A helical minibinder against a cyclic nucleotide-binding domain-containing protein

A proline sits in a loop of this cyclic nucleotide-binding domain-containing protein, offering a rigid, nonpolar ring among glycines and charged side chains. A 94-residue minibinder was modelled against this site and edited stepwise, each variant being compared with the template, the best design so far. All structures and outcomes here are model predictions, untested by experiment.

Target sequence: MTATYKTPRRPPAETHTMNNTEPVNLTKALASFDDVYSPRIVARMNDYDIRVAHTQGEHIWHVHEDTDEFFLVLDGRFDLALRDPDGTERAVRLHKGDTFVVPKGTEHKPSSPGASILMFEPTGTPTTGDRHEGEIPDHVDSTTGHEL

Starting binder: MQSPNEIARQIIRDFLKKINDPDDIEELLEYAYAHLLPKLRRLKLGIDDPEAQELYDAFFEYIWEMDQMAKAGDYSPEAKEKIAKMKDEIKKML

At the start, the binder's second helix ran past the target's Leu30, Ala31, Asp34, Gln56 and Asp75. Its third helix covered the target's proline, Pro113, and reached Gly57, Glu58 and Arg77.

Step 1. Tyr33Met/Phe60Ile replaced two aromatic residues: Tyr33 of helix 2, which lay against the target's Gln56, and Phe60 of helix 3, which rested on its Pro113. The variant scored below the template. Met33 made a backbone hydrogen bond to Gln56 and Ile60 still met the proline, but the binder's Arg41 traded its hydrogen bonds to the target's Asp34 and Gln56 for a salt bridge with Asp75. Losing the rings may have shifted the fit.

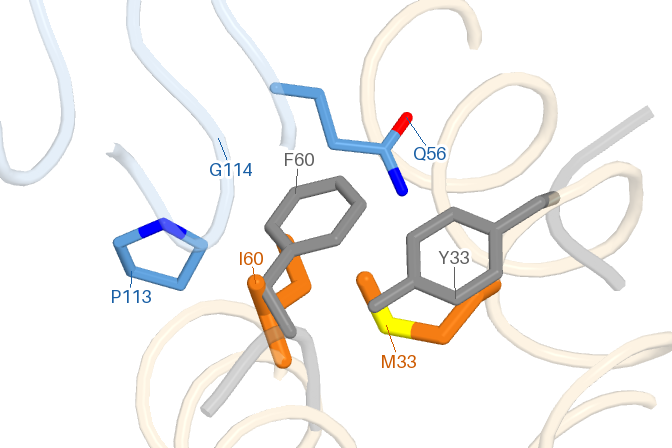
Phe60Ile and Tyr33Met near the target's Gln56, Pro113 and Gly114, with old side chains in gray, new ones in orange and target residues in blue. Here and below, any dashes link polar atoms that lie close in one sampled model; a bond that most other predictions lack is treated as absent in the text.

Step 2. Leu37Arg put a long, charged side chain in helix 2, where leucine had leaned on the target's Gln56. It scored far below the template, and no reliable binding arrangement was predicted. A guanidinium group is costly to bury, and this one may also have repelled the binder's Arg41, one turn away.

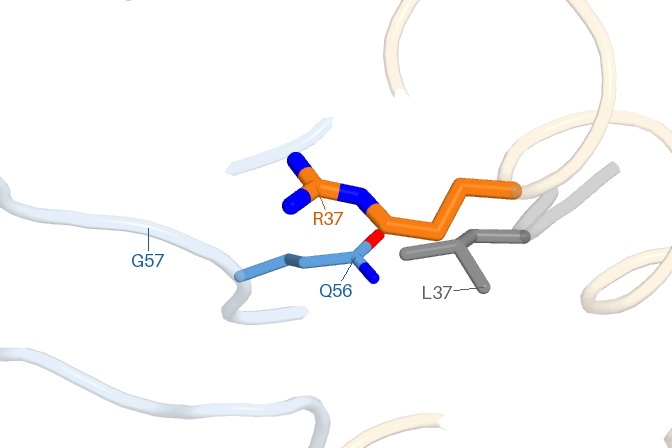
Leu37Arg beside the target's Gln56 and Gly57.

Step 3. Lys18Leu removed a charge from helix 1, at a position with no lasting target contact. The design scored level with the template and was not kept. Leucine also stayed clear of the target, which probably explains the indifference.

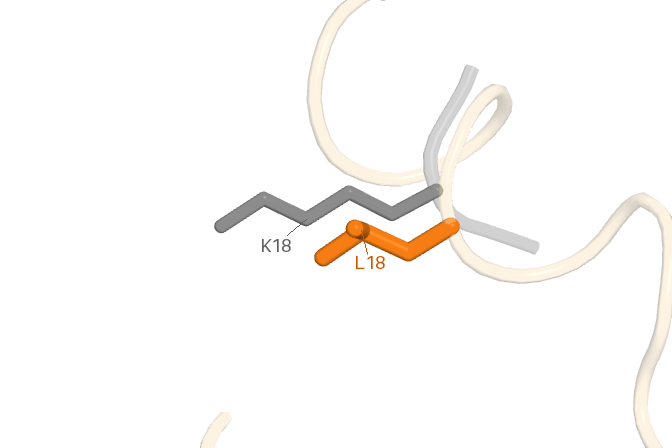
Lys18Leu, with no target residue near enough to be drawn.

Step 4. Leu37Phe/Trp64Phe changed the leucine against the target's Gln56 and the helix 3 tryptophan that spanned its Gly57, Glu58, Ser112 and Pro113. The pair scored above the template and replaced it. Phe37 kept the Gln56 contact, Phe64 settled on Ser112 and Pro113, and the binder's Gln68 gained a hydrogen bond to the target's Glu58. The smaller ring at 64 may have made room for that bond, although neither edit was tried alone.

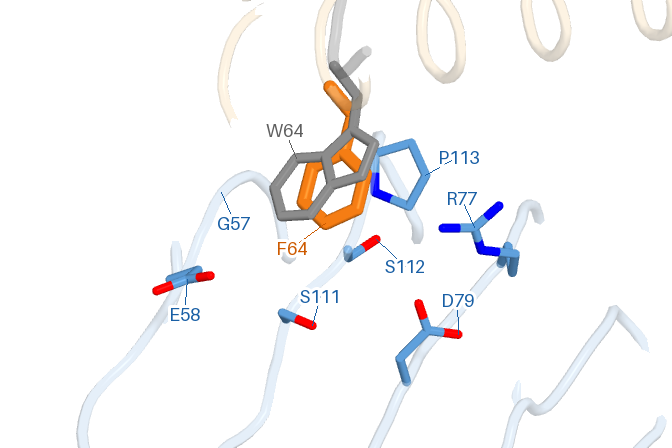
Trp64Phe among the target's Gly57, Glu58, Ser112 and Pro113.

Step 5. Glu61Asp/Phe64Gln altered two helix 3 residues that both touched the target's Pro113, with Phe64 also meeting Ser112. The result fell far below the template, and the model could not place the binder with confidence. A shorter acid and a polar amide would plausibly leave the proline with too little nonpolar cover.

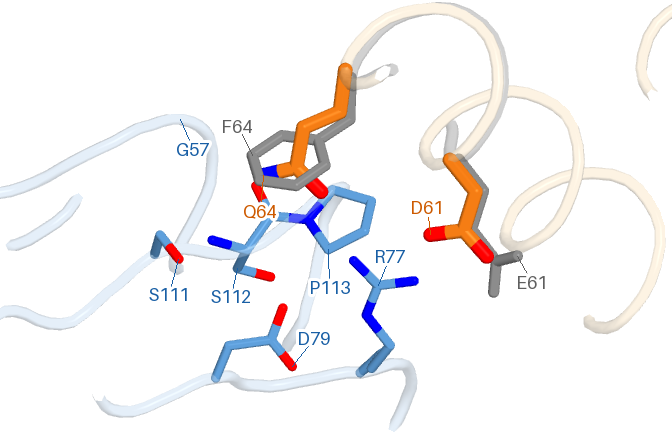
Phe64Gln and Glu61Asp, overlaid on the template's pose, near the target's Arg77, Ser112 and Pro113.

Step 6. In helix 2, Lys44Ile/Leu45Phe replaced a lysine paired with the target's Asp75 and a leucine nestled against its Leu30 and Ala31. This variant scored far below the template, without a dependable pose. Isoleucine cannot form a salt bridge, and phenylalanine may have been too bulky for the target's helix; either could have been responsible.

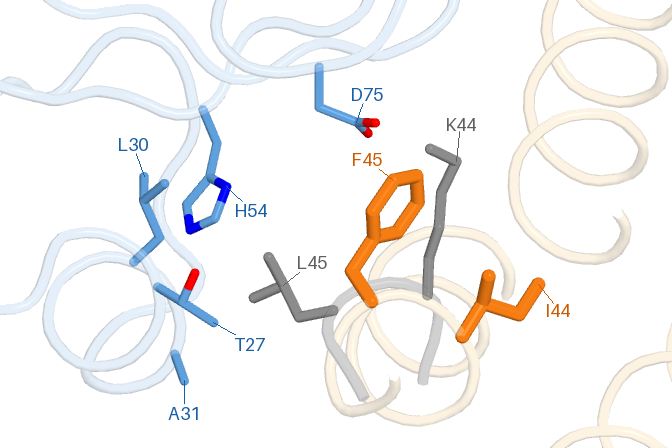
Leu45Phe and Lys44Ile, overlaid on the template's pose, near the target's Leu30, Ala31 and Asp75.

Step 7. Arg41His/Phe64Leu involved both contacting helices. Arg41 had hydrogen-bonded to the target's Gln56 and the backbone of its Asp34, while Phe64 lay on Ser112 and Pro113. The design landed far below the template, its placement uncertain. Histidine probably could not reach both of arginine's partners, and leucine offered the proline no flat ring.

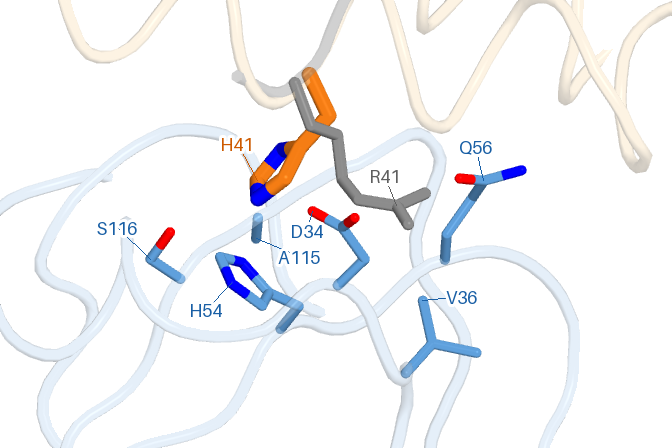
Arg41His, overlaid on the template's pose, near the target's Asp34, His54 and Gln56.

Step 8. Tyr33Arg/Lys44Arg introduced arginines in place of the tyrosine on the target's Gln56 and the lysine bridging to its Asp75. Together they scored below the template. Arg44 kept the salt bridge and added a hydrogen bond to the target's Gly114 backbone, whereas Arg33 only grazed Gln56. The lost tyrosine packing seems the likelier cost, though the edits were not separated.

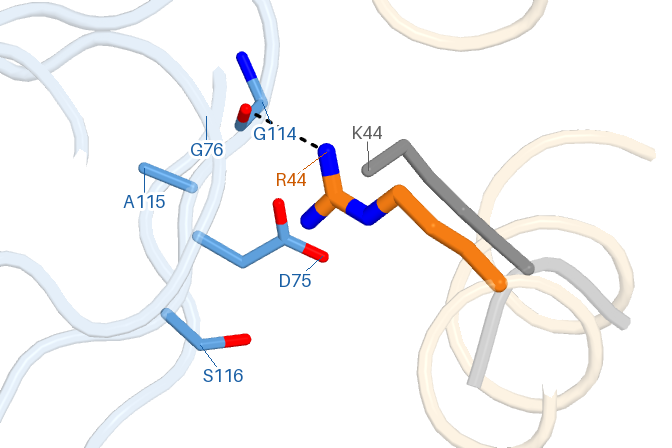
Lys44Arg near the target's Asp75, Gly76 and Gly114.

Step 9. Glu65Asp shortened a helix 3 acid that had just brushed the target's Arg77. The variant scored above the template and was carried forward. Asp65 made no persistent contact with the target, so the contacts do not explain the gain.

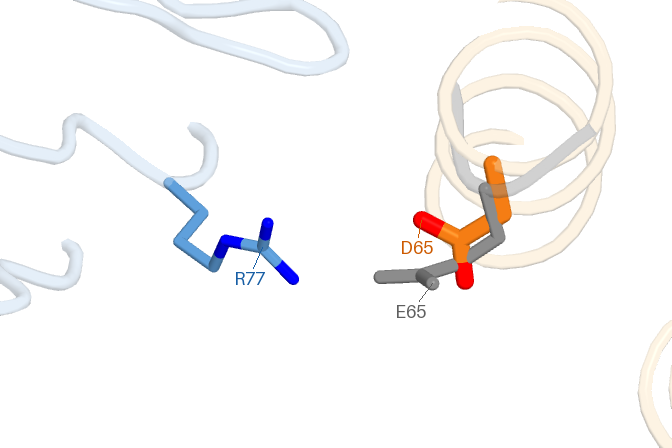
Glu65Asp and the target's Arg77.

Step 10. Leu45Trp/Phe60Leu enlarged the residue against the target's Thr27, Leu30 and Ala31 and shrank one of those on its Pro113. The variant came in far below the template. Trp45 lost hold of the target, Leu60 only skimmed Gln56, Pro113 and Gly114, and the salt bridge from the binder's Lys44 to the target's Asp75 disappeared. The binder's Glu30 now approached the target's Asp138 and His139, suggesting that the binder had shifted, perhaps because the indole did not fit.

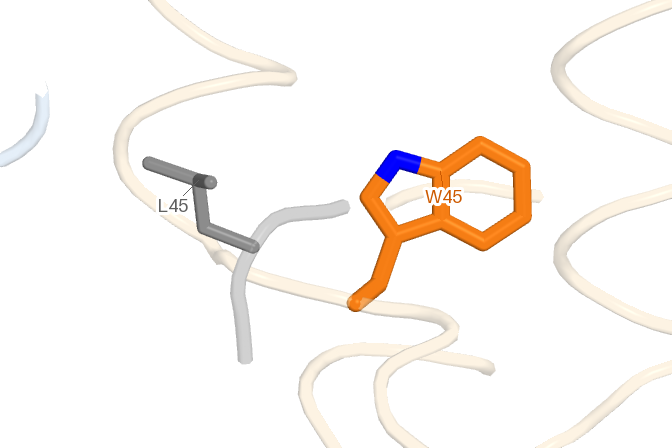
Leu45Trp, with the earlier binder overlaid on the new pose and no target residue near enough to be drawn.

Step 11. Tyr33Lys/His35Glu placed charges in helix 2, where Tyr33 had met the target's Gln56 and His35 had no regular partner. The pair scored below the template. Neither new residue engaged the target consistently. As with methionine and arginine, a flexible chain at 33 may have been a poor substitute for the ring, though each came with another edit.

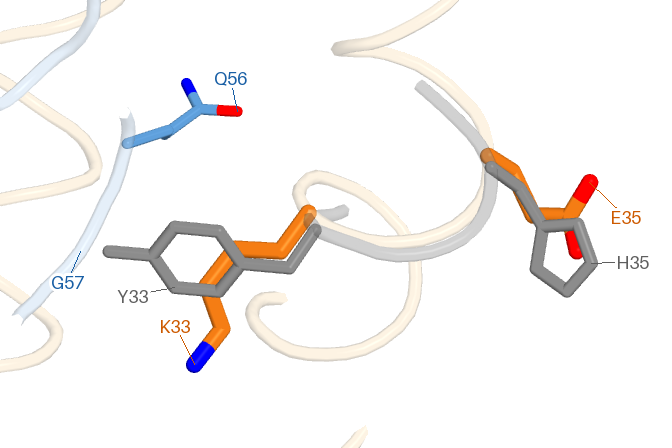
Tyr33Lys and His35Glu near the target's Gln56 and Gly57.

Step 12. Phe37Leu/Phe60Tyr restored the original leucine opposite the target's Gln56 and added a hydroxyl to the ring on its Pro113. This combination scored below the template. Leu37 still met Gln56, and Tyr60 extended to Gly114, but the binder's Tyr33 and Pro38 slipped off the target's Gln56 and Asp34, respectively. Accommodating the hydroxyl may have nudged helix 2 aside.

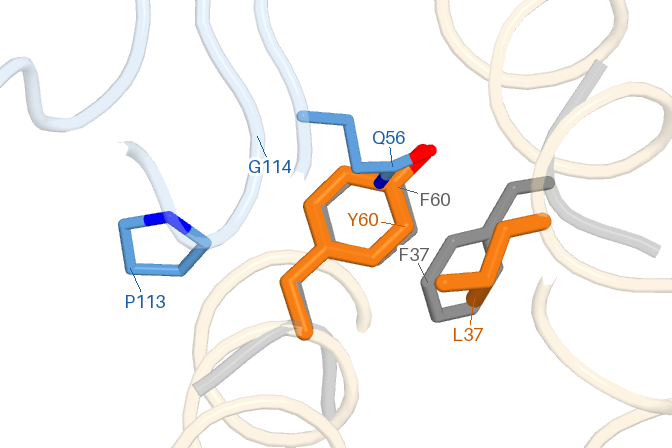
Phe60Tyr and Phe37Leu near the target's Gln56, Pro113 and Gly114.

Step 13. Glu61Gln/Phe64His returned to helix 3. In this template, Glu61 touched the target's Pro113 and formed a salt bridge with its Arg77, while Phe64 covered Gly57, Ser111, Ser112 and Pro113. The edits put the design far below the template. Gln61 stayed on the proline but held Arg77 by a hydrogen bond alone, and His64 retained only Pro113. Both the lost charge pairing and the smaller, more polar ring probably counted against it.

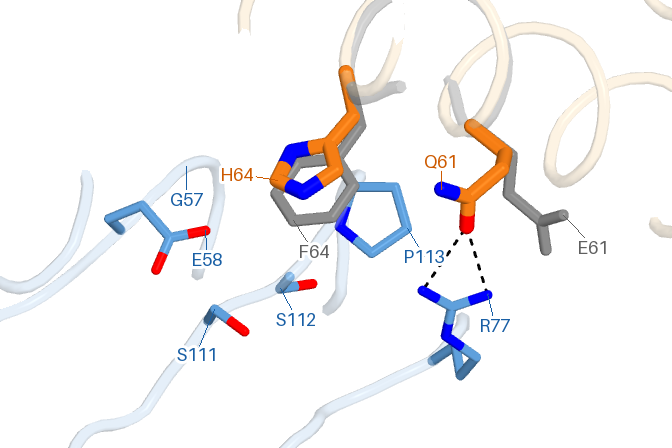
Phe64His and Glu61Gln near the target's Gly57, Arg77, Ser112 and Pro113.

Step 14. Phe60Ile, this time alone, exchanged the ring on the target's Pro113 for a branched aliphatic group. It scored far below the template. Ile60 touched Pro113 and Gly114, and the binder's Asp65 gained a salt bridge to the target's Arg77, while its Pro38 left the target's Asp34. Mere contact was apparently insufficient: proline's ring hydrogens interact favorably with an aromatic face, which isoleucine and leucine lack.

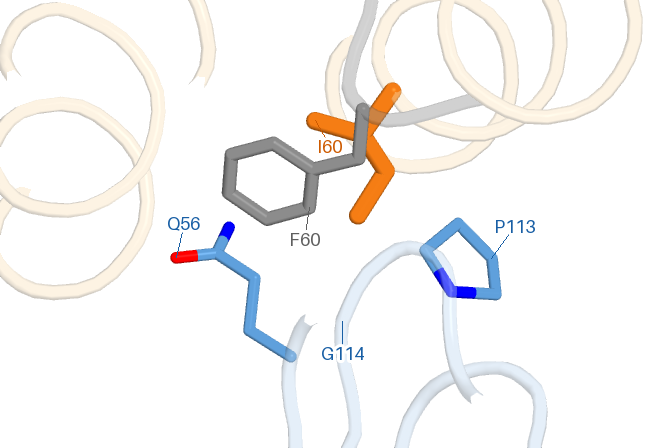
Phe60Ile near the target's Gln56, Pro113 and Gly114.

Step 15. Phe37Leu/Tyr62Leu combined the reversion opposite the target's Gln56 with an edit to a helix 3 tyrosine that had no stable target contact. The design scored above the template and took its place. Leu37 kept the Gln56 contact, and Leu62 remained off the interface. The binder's Arg41 shifted its packing from the target's His54 to Gln56, and its Pro38 lost Asp34. These small changes offer no clear explanation, but a ring at 37 was evidently dispensable.

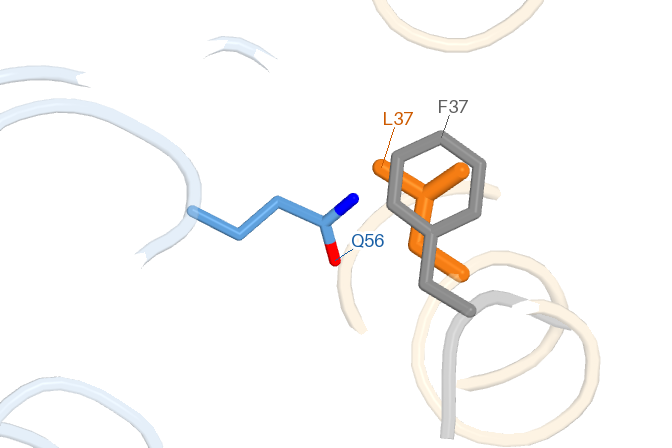
Phe37Leu beside the target's Gln56.

Step 16. Phe60Tyr, on its own, added a hydroxyl to the phenylalanine lying on the target's Pro113. The variant scored far below the template. Tyr60 reached Pro113 and Gly114, but the binder's Arg41 moved its packing back to the target's His54, Arg42 lost a hydrogen bond to the target's Ala31 backbone, and Phe64 lost the target's Ser111. An aromatic face alone seemed not to be enough; the longer, polar tip probably disturbed the fit, as suspected in step 12.

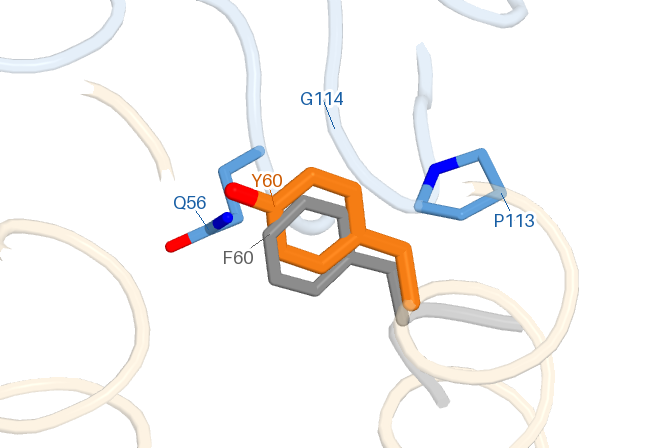
Phe60Tyr near the target's Gln56, Pro113 and Gly114.

The best design was that of step 15. It carried Tyr62Leu/Trp64Phe/Glu65Asp, with position 37 back at leucine, and scored far above the start with a confidently predicted interface.

Final binder: MQSPNEIARQIIRDFLKKINDPDDIEELLEYAYAHLLPKLRRLKLGIDDPEAQELYDAFFELIFDMDQMAKAGDYSPEAKEKIAKMKDEIKKML

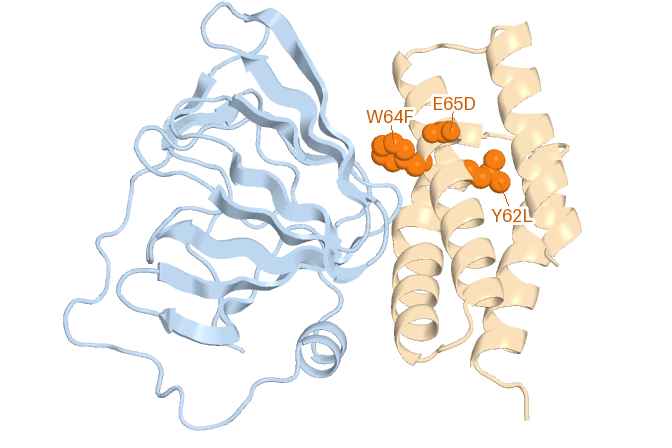
The final complex, with the target in pale blue, the binder in pale orange and side chains that differ from the start as orange spheres.

The predictions favored covering the target's Pro113 with phenylalanines at binder positions 60 and 64. Evidence was clearest at 60, where isoleucine and tyrosine each scored far below phenylalanine as single edits. Variants with glutamine, leucine or histidine at 64 also fared poorly, though always alongside a second edit. Around these rings, the preferred designs paired the binder's Glu61 with the target's Arg77, and Gln68 with Glu58.

Along helix 2, the models favored tyrosine at 33 and a nonpolar residue at 37, facing the target's Gln56 and Gly57. They also favored a long hydrogen-bond donor, Arg41, reaching the target's Gln56 and Asp34 backbone, positive charges at 42 and 44 opposite its Asp34 and Asp75, and a leucine at 45 against its Ala31. Most of these preferences rested on paired edits, and Arg42 was never varied. The choices to avoid, by these predictions, were arginine at 37, flexible chains at 33, bulky rings at 45 and polar replacements for the phenylalanines over the proline.